# Mutating a minibinder against a DUF1735 domain-containing protein

The binder covers a surface of the DUF1735 domain-containing protein where a helical stretch, bearing lysines and hydrophobic side chains, lies beside strands and loops with aromatic, polar and charged groups.

Target sequence: MKAIQYITLALCTLAAIAACKKSKYDFVRDNSTPTGVGSVPVSSNGLIDMATQKTLATSRTDATAYDASATFNTELQFFSESPVKEINLFNTVGAGAKEKYSTIAYQKAFSTIKRLDTLLVPYTLPTGASGTVIRLDYEILNQNNLNVIRTIYVKLK

Starting binder, 67 residues in three helices: DNAEMKREAEQFMLMIALRLFRTGDAKTVDEVVDELKDVLGVEYFENEDELREIAEVFLQYVEDQAQ

Backbone model:
Amino acid sequence: MKAIQYITLALCTLAAIAACKKSKYDFVRDNSTPTGVGSVPVSSNGLIDMATQKTLATSRTDATAYDASATFNTELQFFSESPVKEINLFNTVGAGAKEKYSTIAYQKAFSTIKRLDTLLVPYTLPTGASGTVIRLDYEILNQNNLNVIRTIYVKLK
Amino acid sequence: DNAEMKREAEQFMLMIALRLFRTGDAKTVDEVVDELKDVLGVEYFENEDELREIAEVFLQYVEDQAQ
């Protein structure tokens, strides 16, 4: 048994584990009030496949292609202990400017699961050249003005 | 990218765990892991060890705040 190799591996493993735990600990500390209430929203978003009505896998990084003028939904799964004010969607079409596309006021009309909120946010694609990439920025904005933004890319067929 | 999506999921789970312990809806690492699986679904997890690490970090944070 090569004791030095095992000791070195163990030390590297312990350091990596400690760094990962410290990063997670720091996130919780930095994004909570002094009384331990989460101050920022968090979200996880996924495209809804129009054919199956199921959320596409979160590991997809390629821009999903849609026909011009098609409408699709993105499922926002979000959580915020501090009150949510609104949900904003911004679009950047190709090399164009980032523009606000829509704002949805957060109200009790949204179905609320005690552990998680879900919202379907529609987007209708513009007309344009085939292959144009569109950046979609989904913002959950709290009444305390703290936010989270998650980005999804789509493109024109 | 994949690393950013993993970080986003991690932050999501940490904030849910924070609420679960603070509200008393979960009191042990096992209970937090079970609730995270229930809320997020199994496809969010590479393995259960990551969920336990998240729950352990949060439990340590809560214990520190009680000092």

All structures and binding effects here are computed, and confirming them would take experiments. Each mutant of the binder is compared with the template, the best design up to that point.

## F12L and L18M

Predicted binding is greatly reduced, and the mutant cannot be placed reliably on the target. In the template's first helix, F12 rests against target V42, S44, Q77, F78, F79 and L116, whereas L18 only grazes the surface. Losing the ring is the likelier cause, though the two mutations are not separated.

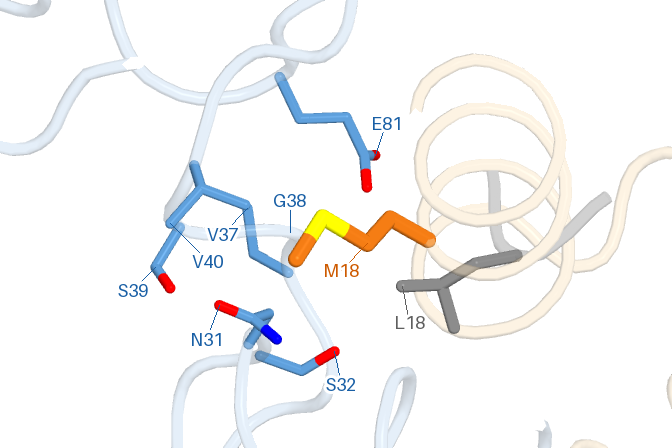
L18M overlaid on the template's pose near target S32, G38 and E81, with the old side chain gray, the new one orange and target residues blue. In every panel, a dashed line is a polar contact in that particular model; only those that persist from model to model count as bonds in the text.

## E8W and F12I

This pair ranks far lower, with no dependable binding geometry. Tryptophan cannot keep the salt bridge from E8, in helix 1, to target R150, and isoleucine lacks the broad face of F12. Either loss could matter.

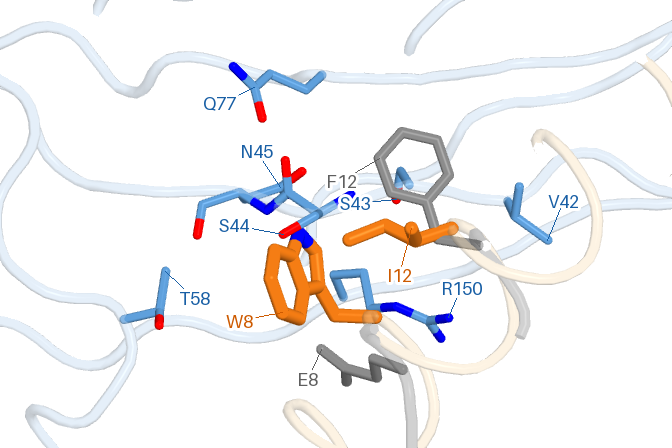
E8W and F12I overlaid on the template's pose beside target V42, S44, Q77 and R150.

## M5Y and L18G

These mutations are predicted to weaken binding severely. Both original helix 1 residues touch the target only lightly, and the mutant's placement is uncertain, so contacts do not explain the result. Glycine may destabilize the helix, or tyrosine may fit poorly.

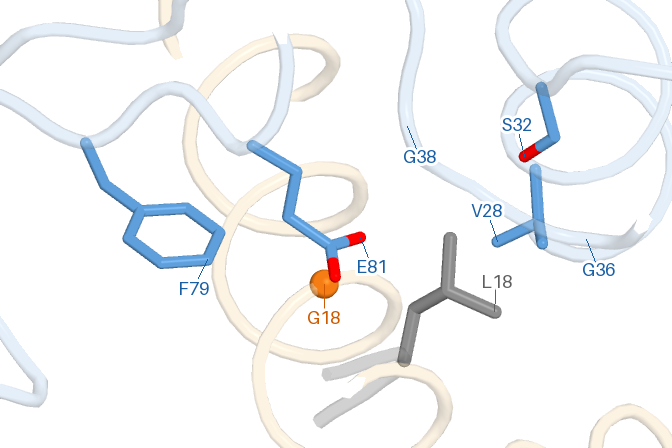
L18G overlaid on the template's pose near target V28, S32 and E81.

## D38G and F58V

Predicted binding is greatly improved. In helix 2, D38 only brushes target R115, while G38 makes a backbone hydrogen bond to target Q77. In helix 3, F58 has no persistent contact and V58 just reaches target V28.

Binder D25 gains a salt bridge to target R115, and binder R19 and R22 bond to the backbone of target R115 and T33, respectively, although binder E56 loses its salt bridge to target K21. The smaller side chains may let the binder settle differently. Both pass into the template.

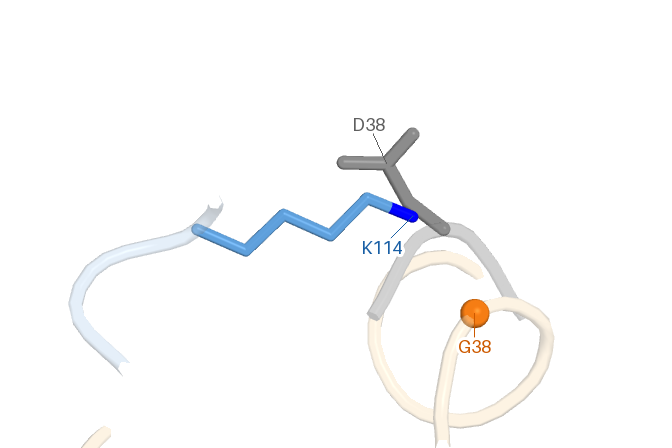
D38G near target K114, with the old binder overlaid on the new pose.

## G38A and L40D

The mutant ranks lower and is set aside. A38 keeps the backbone bond to target Q77. Loop residue L40 lies against target S44, N45, G46, E75, L76 and Q77, but D40 packs against Q77 alone, loses a backbone bond to S44 and brings a negative charge near E75. Repulsion and lost packing plausibly contribute, as may the broken salt bridge between binder E8 and target R150.

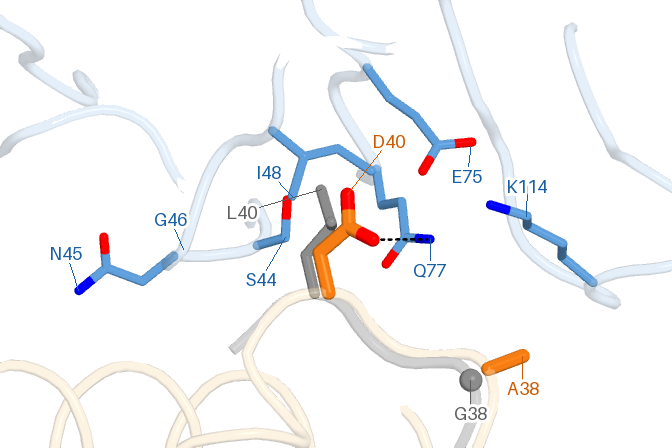
G38A and L40D with target S44, E75, Q77 and K114.

## L40V and Y61F

Together these are predicted to strengthen binding, and both are carried forward. V40 retains the backbone bonds to target S44 and Q77 and most of the packing. F61, in helix 3, meets target Y25, V28 and R29 just as tyrosine does, so the hydroxyl seems dispensable.

These local contacts do not explain the gain. It may reflect new packing of binder M5 against target T58 and I152, and of binder M15 against target V37, despite the loss of binder E8's salt bridge.

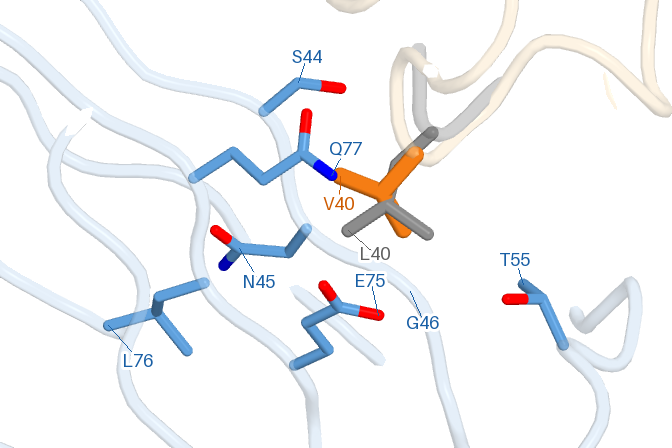
L40V among target S44, N45, G46 and Q77.

## E53D

Predicted binding is essentially unchanged, and the template keeps E53. This helix 3 glutamate touches target K21 and forms a salt bridge with target K24, whereas the shorter aspartate holds neither contact. The pairing appears to contribute little.

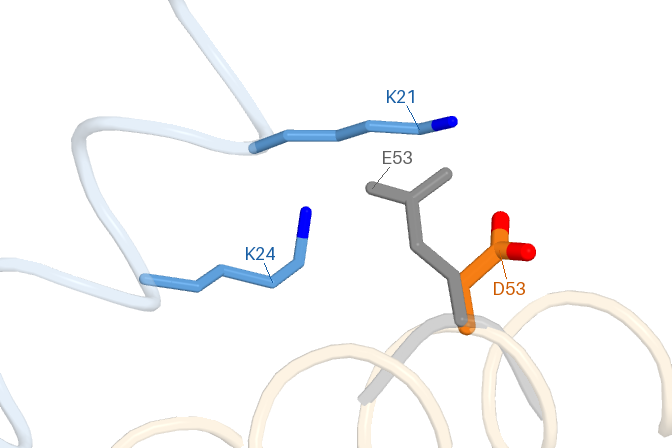
E53D beside target K21 and K24.

## V57W and F61V

These helix 3 mutations are predicted to impair binding. W57 contacts the same target residues as valine, K24 and Y25, despite its bulk. V61 keeps target Y25 but loses V28 and R29, suggesting that a ring spans this part of the target helix better.

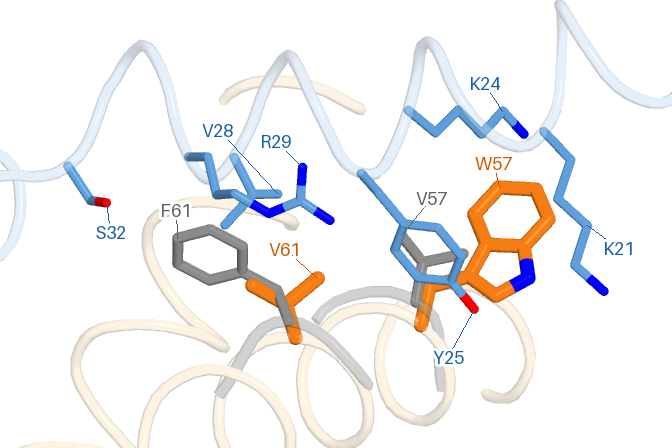
V57W and F61V facing target K24, Y25, V28 and R29.

## F12T and V57I

The combination ranks far lower. T12 touches target V42 and bonds to the backbone of S43, but gives up the ring's packing against S44, Q77, F78, F79 and L116. I57 keeps its partners and adds target K21, making the small, polar residue at position 12 the more probable cause.

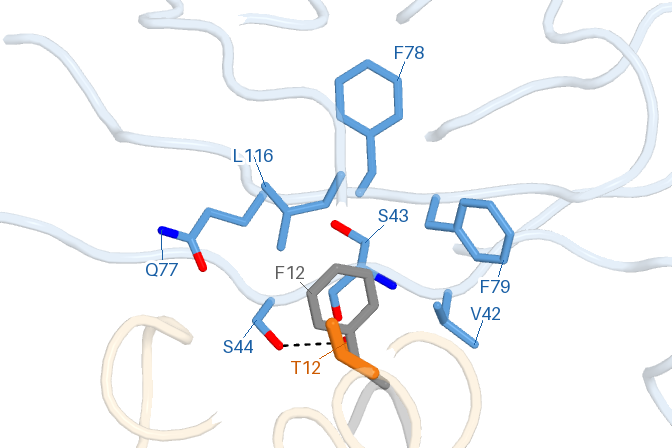
F12T with target V42, S43, Q77, F79 and L116.

## L14Y

Predicted binding is reduced. Both side chains reach from helix 1 to target K24, F27 and V28, but nearby, binder E10 loses packing against target K24 and binder Q11 loses a hydrogen bond to target R150. The larger ring may nudge the helix out of position.

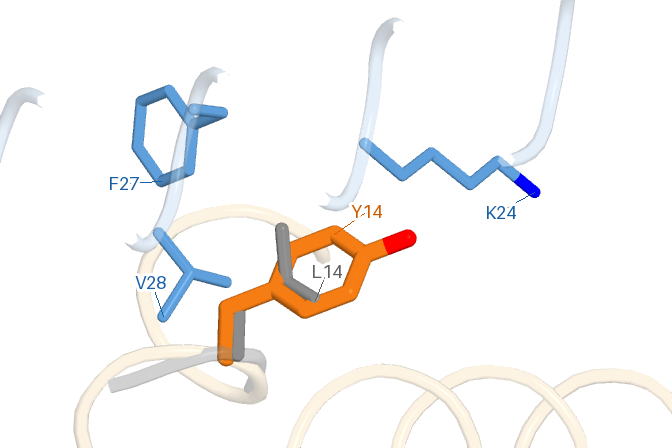
L14Y against target K24, F27 and V28.

## A9Y and L14Y

Here predicted binding is sharply reduced, and no reliable arrangement of the complex emerges. The drop exceeds that for L14Y alone, implicating A9Y in this background. A9, also in helix 1, just reaches target S44, and there may be no room for a tyrosine.

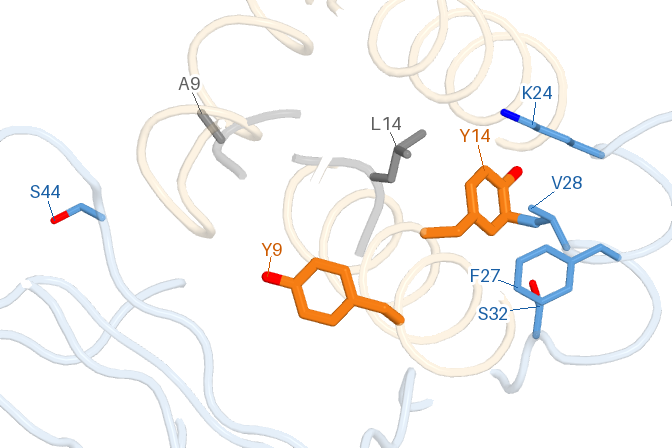
A9Y and L14Y with target K24, F27, V28 and S44.

## V39N

This mutation is predicted to improve binding and joins the template. Loop residue V39 makes only glancing contact with target Q77, whereas N39 hydrogen-bonds to it. An amide can both donate and accept hydrogen bonds, which probably suits this polar neighbor. Binder E35 also gains a salt bridge to target R115, binder E8 bonds to the backbone of target T151, and binder M5 moves from target T58 and I152 to Y153.

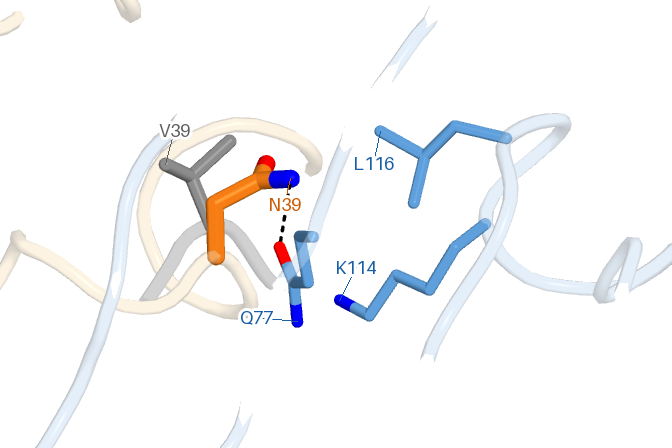
V39N near target Q77, K114 and L116.

## Y44L

The mutant ranks much lower. Y44, in the binder loop, leans on target A57 and bonds to the backbone of T58, while leucine makes no lasting contact. Binder M5, E8 and Q11 also lose interactions with target Y153, T151 and R150, so the tyrosine may help orient the whole binder.

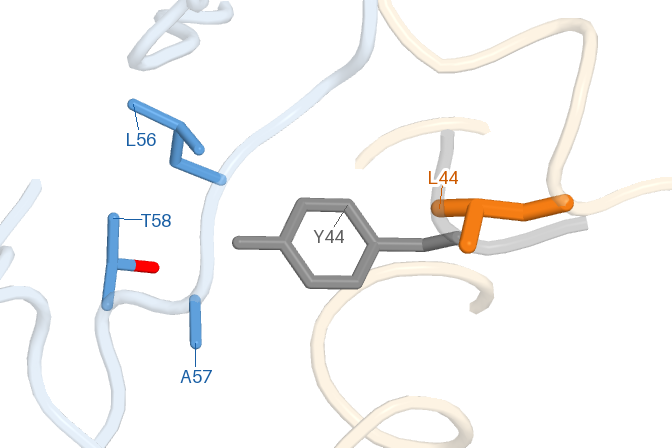
Y44L beside target L56, A57 and T58.

## F12V and V57F

This pair is predicted to weaken binding greatly. V12 retains target V42, S43 and S44 but falls short of Q77 and L116. F57 keeps target K24 and Y25 and loses K21. The result fits a need for a large side chain at position 12, although V57F may share responsibility.

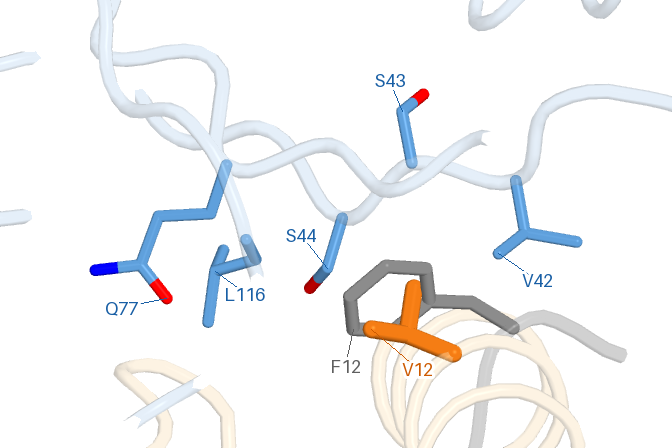
F12V with target V42, S43, S44, Q77 and L116.

## L14I

The mutant ranks about level with the template, which retains L14. Isoleucine covers the same target residues, K24, F27 and V28. This patch seems to tolerate altered branching better than the bulk or polarity of tyrosine.

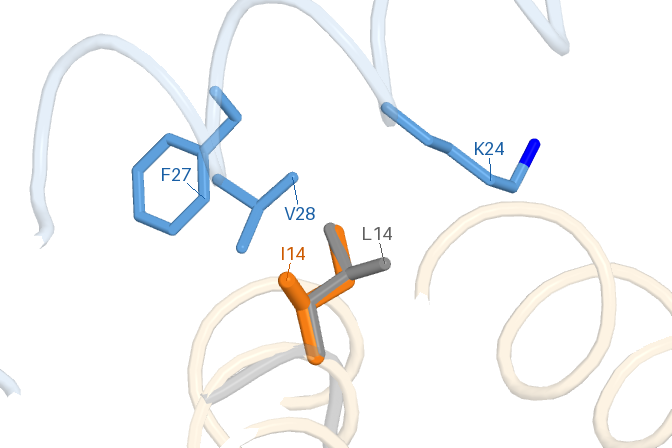
L14I against target K24, F27 and V28.

## E43D

Predicted binding is strongly reduced. Loop residue E43 hydrogen-bonds to target T55 and lies along T55, L56 and A57. Aspartate adds a bond to the T55 backbone but loses L56 and A57, and binder M5, E8 and Q11 again lose interactions. With charge conserved, reach is the likely issue: the shorter side chain may hold T55 only by shifting the binder.

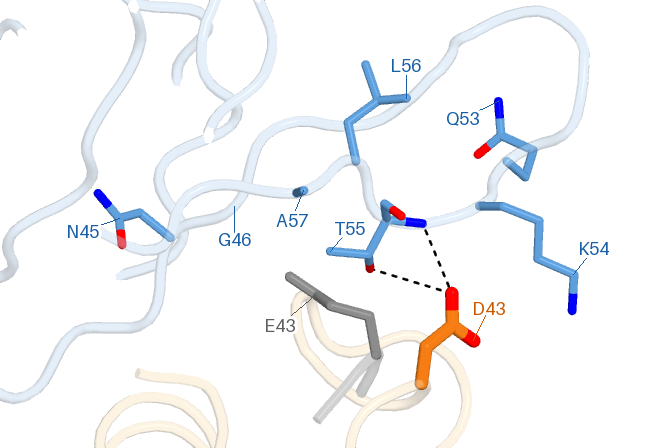
E43D alongside target T55, L56 and A57.

## R19E

The charge reversal is predicted to impair binding severely. Both helix 1 side chains contact target F79, but glutamate trades the hydrogen bond to the backbone of target R115 for a salt bridge with that residue. Binder M5, E8 and Q11 lose interactions here too. In the template, target R115 already pairs with binder D25 and E35, so another acid may not repay the lost bond.

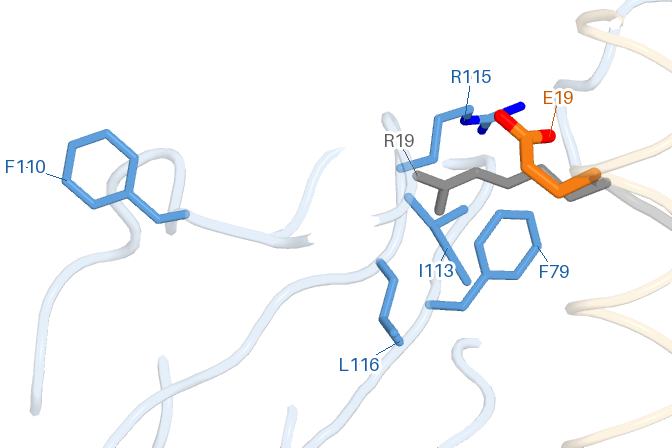
R19E near target F79, R115 and L116.

## The resulting design

The best design carries D38G, V39N, L40V, F58V and Y61F. It ranks far higher than the starting binder, and its interface is modelled with confidence.

Final sequence: DNAEMKREAEQFMLMIALRLFRTGDAKTVDEVVDELKGNVGVEYFENEDELREIAEVVLQFVEDQAQ

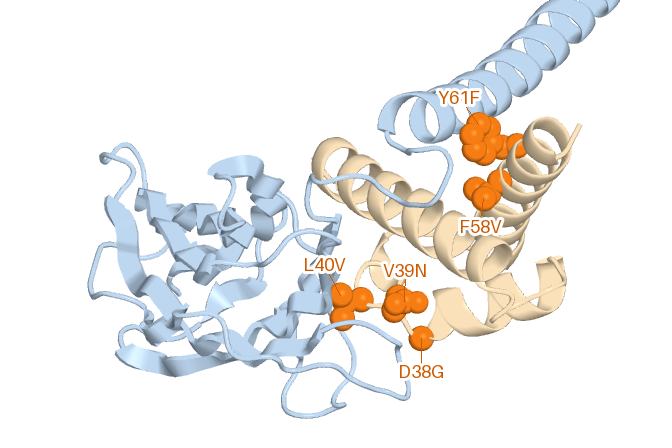
The whole final complex, with the target pale blue, the binder pale orange and side chains that differ from the start as orange spheres.

## What this target wants from a binder

On helix 1, the predictions favor phenylalanine at position 12, against target V42, S44, Q77 and L116. Every mutant replacing it ranks far lower, though each carries a second mutation. Position 14 suits leucine or isoleucine, and position 19 favors an arginine that reaches the backbone of target R115.

In the binder loop, the predictions favor asparagine at 39 for target Q77, the full length of glutamate at 43 for target T55 to A57, and tyrosine at 44 for target A57 and T58. Paired mutations give less direct support for glycine at 38, a compact hydrophobic residue at 40, valine at 58 and an aromatic ring at 61. The salt bridge from binder position 53 appears optional.

For predicted binding, the changes to avoid are smaller side chains at 12, tyrosine at 14 and probably at 9, glutamate at 19, aspartate at 43, leucine at 44, and probably a negative charge at 40, next to target E75.